# A minibinder on the strands and loops of an RHS repeat protein

The target was an RHS repeat protein from Pseudomonadota, possibly a single domain of it. Its site spread across a series of strands and connecting loops, rich in aromatic and leucine side chains, with a few charged residues among them.

Target sequence: FADALGNKTAYEYKTGQLAKVSHPDKTEERFDYDAEGRLLTHSDGLDRCTTWSYTAAGLLAERIDANEHTLRYRWDKLGRLIGLENENESKATFFYDPVGRLLQETGFDGLVTRYQ

Starting binder, 64 residues: MSRKRRMVLLRFRDKFYLVNAMLDDDGNVEVQAFGIDSDTGLPSRFSDEEKEEIAELAREELER

All structures were computed, and each outcome reflects how a structure prediction model rated the interface, with nothing measured. Every candidate was made from and compared with the best design so far, called the template. All changes were in the binder.

## The binder's strands and flanking loops

The first candidate, p.Leu9Ala with p.Pro43Val, ranked worse than the starting design. Both positions lay in strands. Alanine gave up the leucine's packing on target Phe31, while valine kept target Phe94 but lost Leu81 and Leu84. Thinner hydrophobic coverage was a plausible cause, though neither change was isolated.

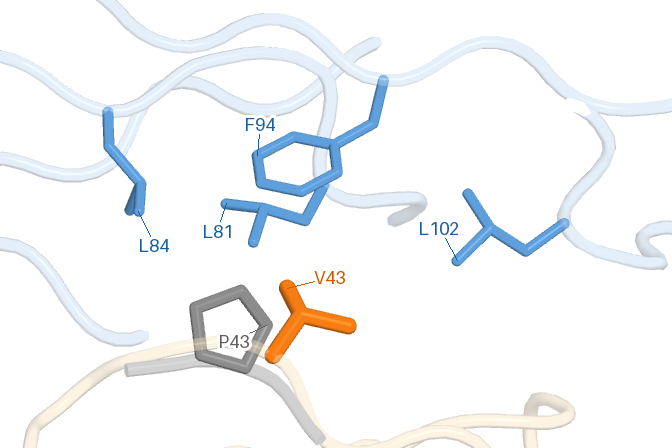
The p.Pro43Val site by target Leu81, Leu84 and Phe94, with the old side chain gray, the new one orange and target residues blue. These views use one predicted model apiece and draw its polar contacts as dashes; only those that persist from model to model count as bonds in the text.

Two loop changes, p.Val8Pro and p.Gln32Pro, made a candidate that was more likely to bind, by the model, and it became the template. Gln32 had rested on target Gly79 and Arg80, whereas neither proline held a steady contact. The contacts did not explain the gain; proline may have helped by stiffening the loops.

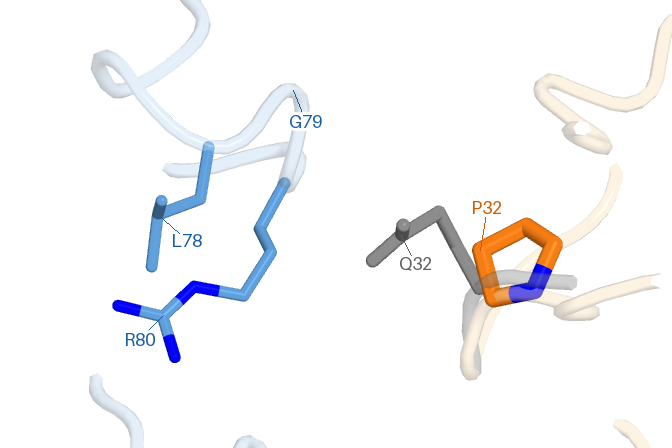
The p.Gln32Pro site beside target Leu78, Gly79 and Arg80.

With p.Asp14Val and p.Arg64Tyr, the candidate was expected to be a weaker binder. Loop residue Asp14 had touched target Phe1, and the terminal Arg64 had hydrogen-bonded to the backbone of target Gly16. Neither replacement found a lasting partner, suggesting a loss of peripheral anchoring.

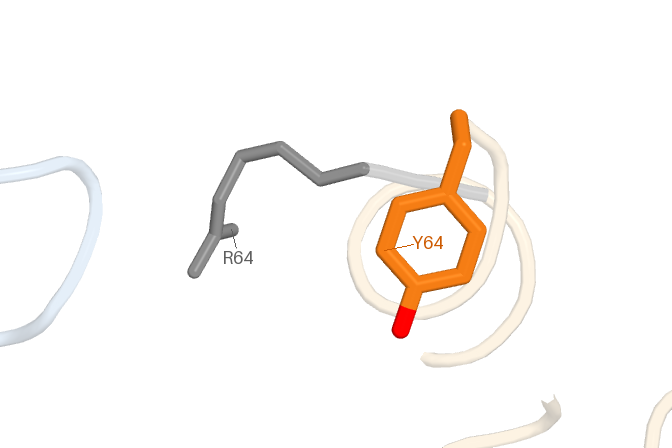
The p.Arg64Tyr site, with the old binder laid onto the new pose and no target residue near enough to draw.

Combining p.Arg6Phe and p.Leu42Tyr left the ranking about level. The loop phenylalanine made no steady contact, while the strand tyrosine packed on target Leu71 and Phe108, which leucine had only grazed. Binder Met7 lost target Trp75 and binder Pro43 lost Phe94, perhaps offsetting the gains. The template stayed.

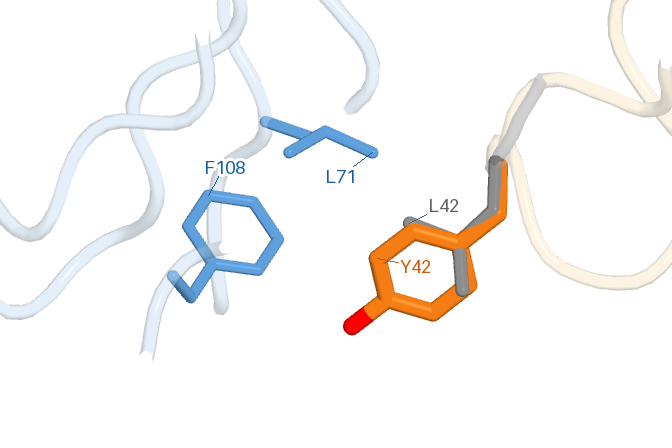
The p.Leu42Tyr site with target Leu71 and Phe108.

The pair p.Phe34Leu and p.Ser38Val was predicted to stabilize the complex and was carried forward. In its strand, Leu34 covered target Phe94 and Leu102 as phenylalanine had. Loop residue Ser38 had scarcely reached the target, but valine packed on target Leu39, His42 and Trp52, and its backbone hydrogen-bonded to Arg63. A nonpolar branch filling this patch was the likelier source of the gain, although the changes came together.

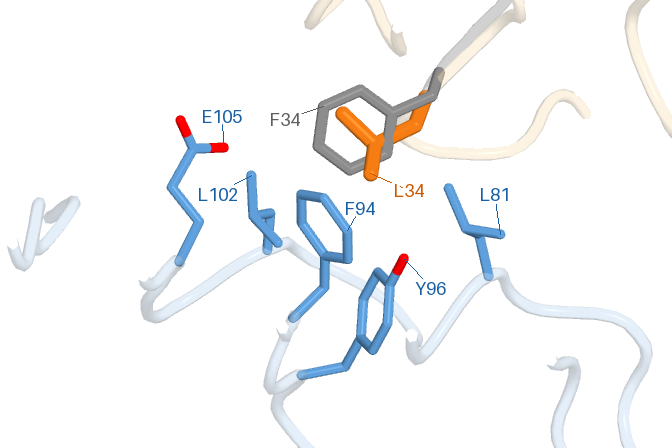
The p.Phe34Leu site among target Leu81, Phe94, Tyr96 and Leu102.

## The N-terminal loop and its neighbours across the interface

A candidate bearing p.Arg5Tyr, p.Phe16Ser and p.Glu61Val was superior by the score and became the template. Arg5 had been only loosely engaged in the preceding template. Tyr5 lay on target Ala57, Leu59 and Gly79, with its backbone hydrogen-bonded to Arg38 and to the Ala57 backbone. Strand residue Ser16 kept target Phe31 but relinquished Leu18 and Val21, and binder Leu9 and Arg11 moved onto target Leu18. Position 61, in the helix, made no steady contact either way. The ring probably helped seat the loop, but the credit could not be divided.

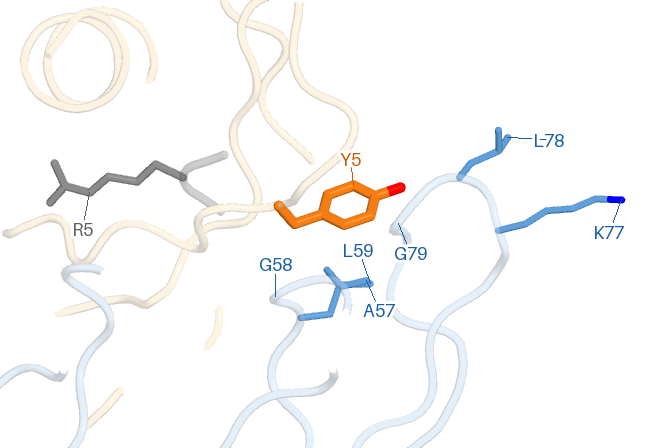
The p.Arg5Tyr site near target Ala57, Leu59 and Gly79, with the old binder laid onto the new pose.

The loop changes p.Tyr5Arg, p.Asn20Ser and p.Asp39Ser together ranked worse. Arginine still reached target Leu59 and Gly79 and bonded to the Leu78 backbone, but the bonds to Arg38 and Ala57 disappeared. Both serines preserved the existing hydrogen bonds, and Ser39 removed a like charge near target Glu29. Suspicion therefore fell on the missing tyrosine, though binder Val38 also lost its bond to target Arg63.

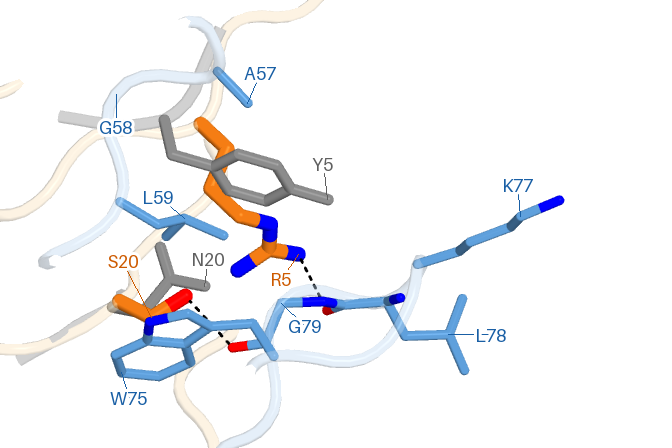
The p.Tyr5Arg and p.Asn20Ser sites by target Ala57, Leu59, Leu78 and Gly79.

Introducing p.Met7Thr and p.Ser16Arg made binding less likely, by the model. Loop residue Met7 had spanned target Tyr54, Leu59 and Trp75; the shorter threonine kept only Tyr54 and bonded to the Gly58 backbone. Arg16 added a salt bridge with target Glu29, while binder Arg11 slipped off target Leu18 and Val21. The new polar contacts apparently did not repay the lost packing.

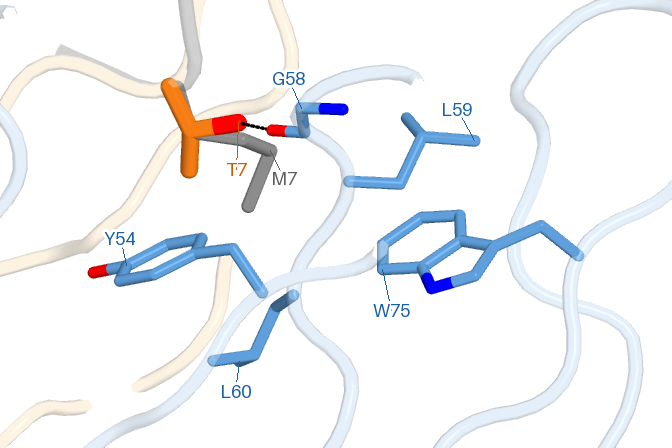
The p.Met7Thr site with target Tyr54, Gly58, Leu59 and Trp75.

For p.Lys4Gly with p.Pro43Lys, predicted binding was essentially unchanged, and the template was kept. Position 4 only brushed the target before and after. Lys43 left target Leu81 and Leu84 but retained Phe94 and formed a salt bridge with Glu105. That bridge, with new packing by binder Leu42, may have compensated.

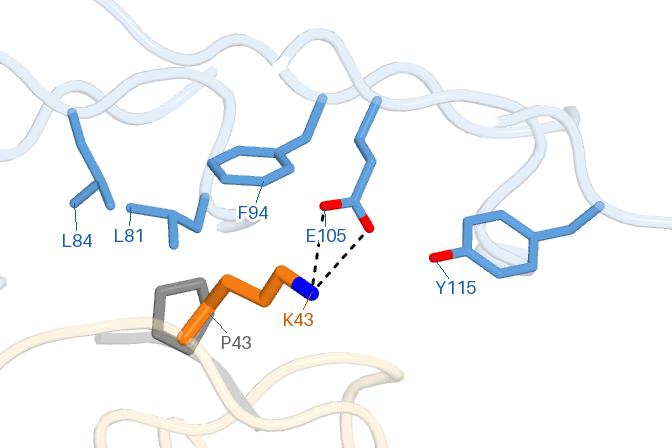
The p.Pro43Lys site near target Leu81, Leu84, Phe94 and Glu105.

The candidate carrying p.Met7Leu and p.Leu34Tyr was far inferior by the score. Leu7 traded target Trp75 for Leu60. Tyr34 abandoned target Phe94 and Leu102, instead packing on Leu81 and bonding to its backbone. Since phenylalanine had fitted here, the hydroxyl seemed a likelier problem than ring size, but either change could have driven the drop.

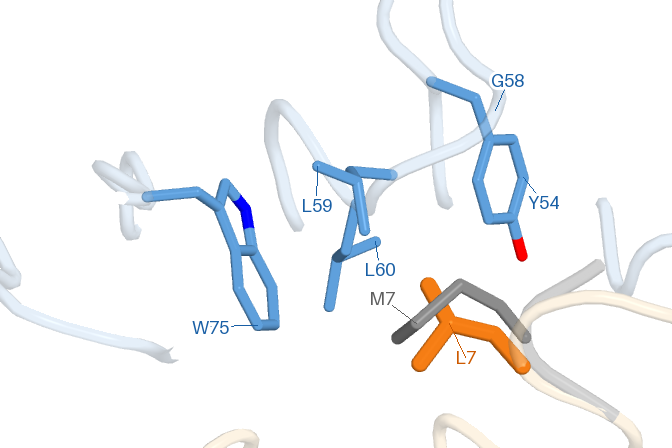
The p.Met7Leu site among target Tyr54, Leu59, Leu60 and Trp75.

## The loop and strand facing target Arg63

Together, p.Val38Asn and p.Gly41Lys were predicted to destabilize the complex. Polar asparagine barely met the patch around target Trp52 that valine had filled, and lost the bond to Arg63. Strand residue Lys41 lay against target Thr50, Trp52 and Arg63, without glycine's backbone bond to Tyr73. This suggested a need for a nonpolar group at 38, a close backbone approach at 41, or both.

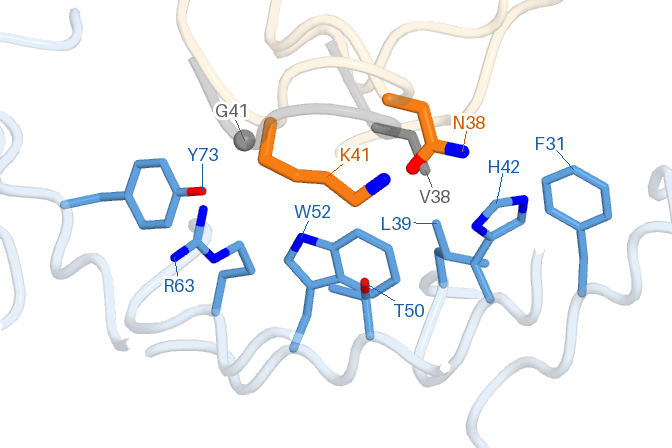
The p.Gly41Lys and p.Val38Asn sites by target Leu39, His42, Trp52, Arg63 and Tyr73.

Three changes in one strand, p.Gly41Glu, p.Pro43Glu and p.Arg45Trp, ranked far worse. Glu41 gained a salt bridge with target Arg63 and a hydrogen bond to Thr50, but sat near the like-charged Asp65 and lost the Tyr73 bond. Glu43 made little contact with proline's hydrophobic patch, and Trp45 left target Tyr115 for Phe94 and Leu102. The strand had probably lost its fit despite the new ion pair.

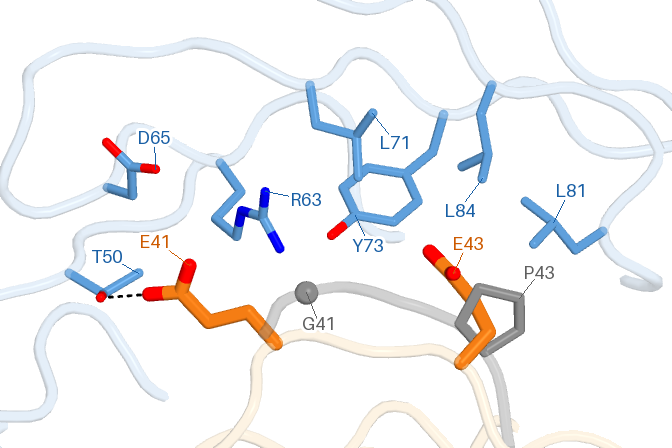
The p.Gly41Glu and p.Pro43Glu sites near target Arg63, Asp65, Tyr73, Leu81 and Leu84.

## Around target Ala57 and Leu59

A much weaker binder was expected from p.Tyr5Val, p.Met7Ile and p.Thr40Ser. Val5 touched only target Gly37, forfeiting all the tyrosine's contacts. Ile7 packed on target Leu59 and Leu60 but missed Tyr54 and Trp75. Loop residue Ser40 kept its backbone bond to target Arg63, although binder Val38 lost its own. Short, branched side chains seemed poor substitutes at 5 and 7.

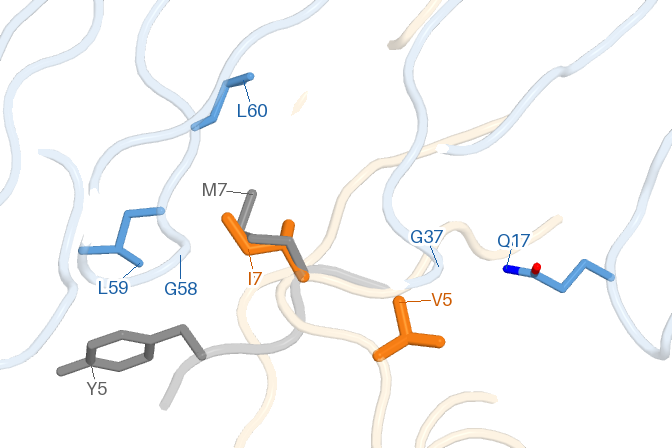
The p.Tyr5Val and p.Met7Ile sites by target Gly37, Leu59 and Leu60, with the old binder laid onto the new pose.

Pairing p.Arg6Phe with p.Met7Thr left the candidate far less likely to bind, by the model. Phe6 again found no steady partner. Thr7 bonded to the target Gly58 backbone but kept none of methionine's packing, and binder Tyr5 came away from target Arg38 and Ala57. Phe6 had been tolerated in an earlier pair, so threonine was the stronger suspect.

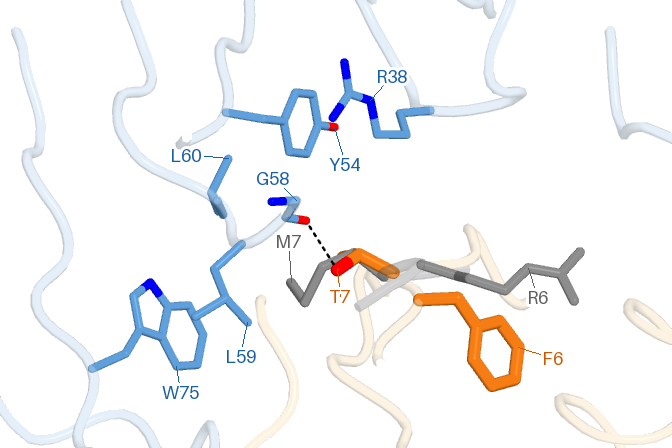
The p.Met7Thr and p.Arg6Phe sites with target Arg38, Tyr54, Gly58, Leu59 and Trp75.

The loop changes p.Lys4Glu and p.Arg6Gln ranked about even with the template and were not retained. Glu4 gained a backbone-to-backbone bond with target Ala57, and Gln6 had no steady contact. Binder Tyr5 lost its bond to target Arg38, so that bond alone appeared dispensable.

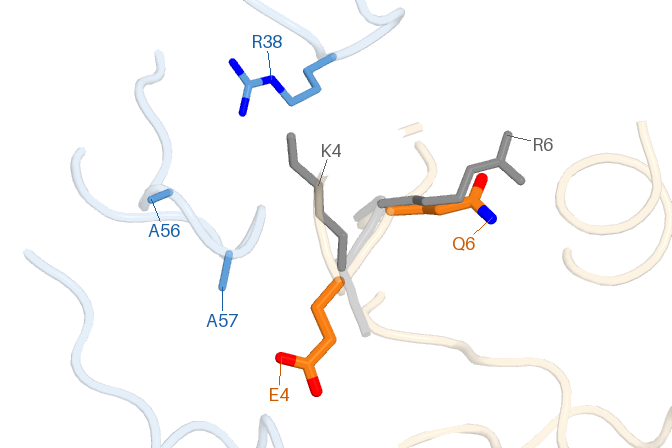
The p.Lys4Glu and p.Arg6Gln sites beside target Arg38, Ala56 and Ala57.

## The two ends of the site

Neither gain nor loss was evident by the score for p.Arg11Lys with p.Asp37Glu, both in strands. Lysine kept target Tyr11 but lost arginine's packing on Leu18 and Val21 and its salt bridge with Glu29. Either acid at 37 merely grazed target Trp52. The contacts did not explain why these losses cost so little, and the template remained.

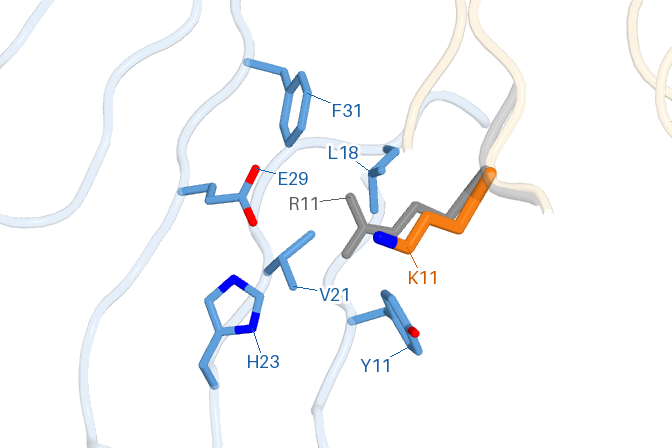
The p.Arg11Lys site among target Tyr11, Leu18, Val21 and Glu29.

With p.Asp14Glu and p.Leu18Ile, the candidate was about as likely to bind as the template, by the model, and was set aside. The longer acid lost a hydrogen bond to target Tyr11. Strand residue Ile18 packed on target Leu39 and Trp52 just as leucine had, suggesting that either aliphatic shape suited this spot.

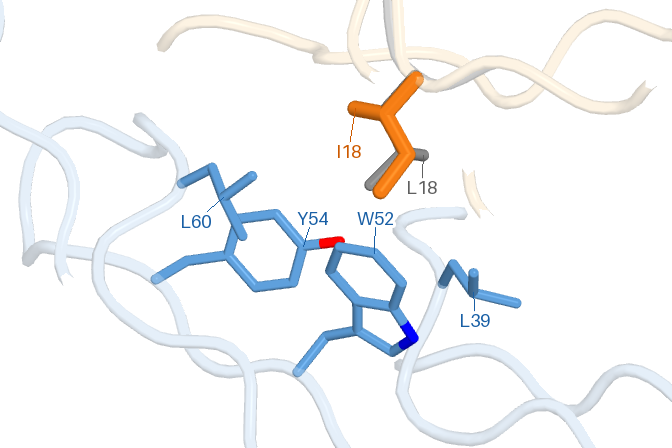
The p.Leu18Ile site with target Leu39, Trp52, Tyr54 and Leu60.

The combination of p.Arg6Gln and p.Arg45Phe was predicted to destabilize the complex greatly. Gln6 hardly touched the target. Phe45 left target Tyr115 for Phe94, Tyr96 and Leu102, while binder Leu34 lost its hold on Phe94. Gln6 had been tolerated before, and both aromatics tried at 45 had moved onto the patch used by Leu34, so competition for that surface was a plausible cause.

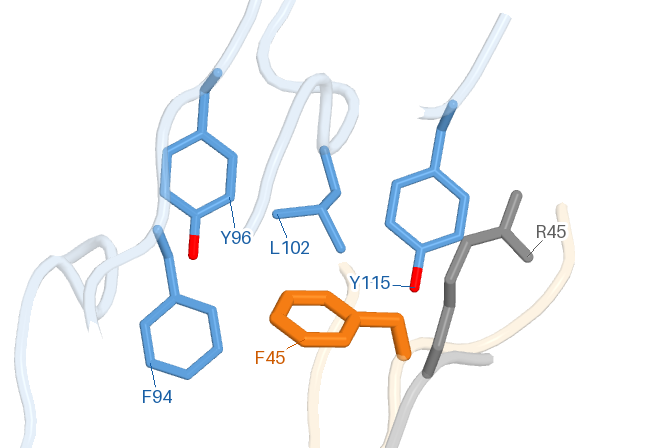
The p.Arg45Phe site near target Phe94, Tyr96, Leu102 and Tyr115.

## The whole interface

The best design carried p.Arg5Tyr, p.Val8Pro, p.Phe16Ser, p.Gln32Pro, p.Phe34Leu, p.Ser38Val and p.Glu61Val. It ranked far better than the start, with a confidently predicted interface.

Final binder: MSRKYRMPLLRFRDKSYLVNAMLDDDGNVEVPALGIDVDTGLPSRFSDEEKEEIAELAREVLER

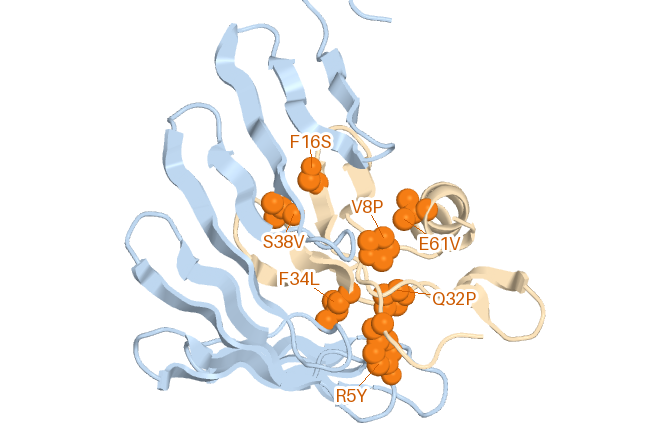
The final complex, with the target pale blue, the binder pale orange and side chains differing from the start as orange spheres.

The predictions favored broad nonpolar packing supported by backbone hydrogen bonds, although no change was tested alone. In the binder's N-terminal loop, they preferred tyrosine at 5, against target Ala57, Leu59 and Gly79, and a long, flexible methionine at 7, reaching Tyr54 and Trp75. Across the middle, they favored aliphatic side chains at binder positions 9, 18 and 38, covering target Phe31, Leu39 and Trp52, alongside the unvaried binder Ile36. Glycine at 41 kept the backbone bond to target Tyr73.

Toward target Phe94 and Tyr115, the preferred binder residues were leucine at 34, proline or a salt-bridging lysine at 43, and arginine at 45. Prolines at 8 and 32 accompanied a gain without steady contacts, while positions 4 and 6 and conservative swaps at 11, 14 and 37 looked permissive.

The predictions argued against branched replacements at 5 or 7, tyrosine at 34, polar residues at 38, long charged side chains at 41, glutamate at 43 and aromatics at 45. New salt bridges did not lift any candidate above its template when they came at the expense of established packing.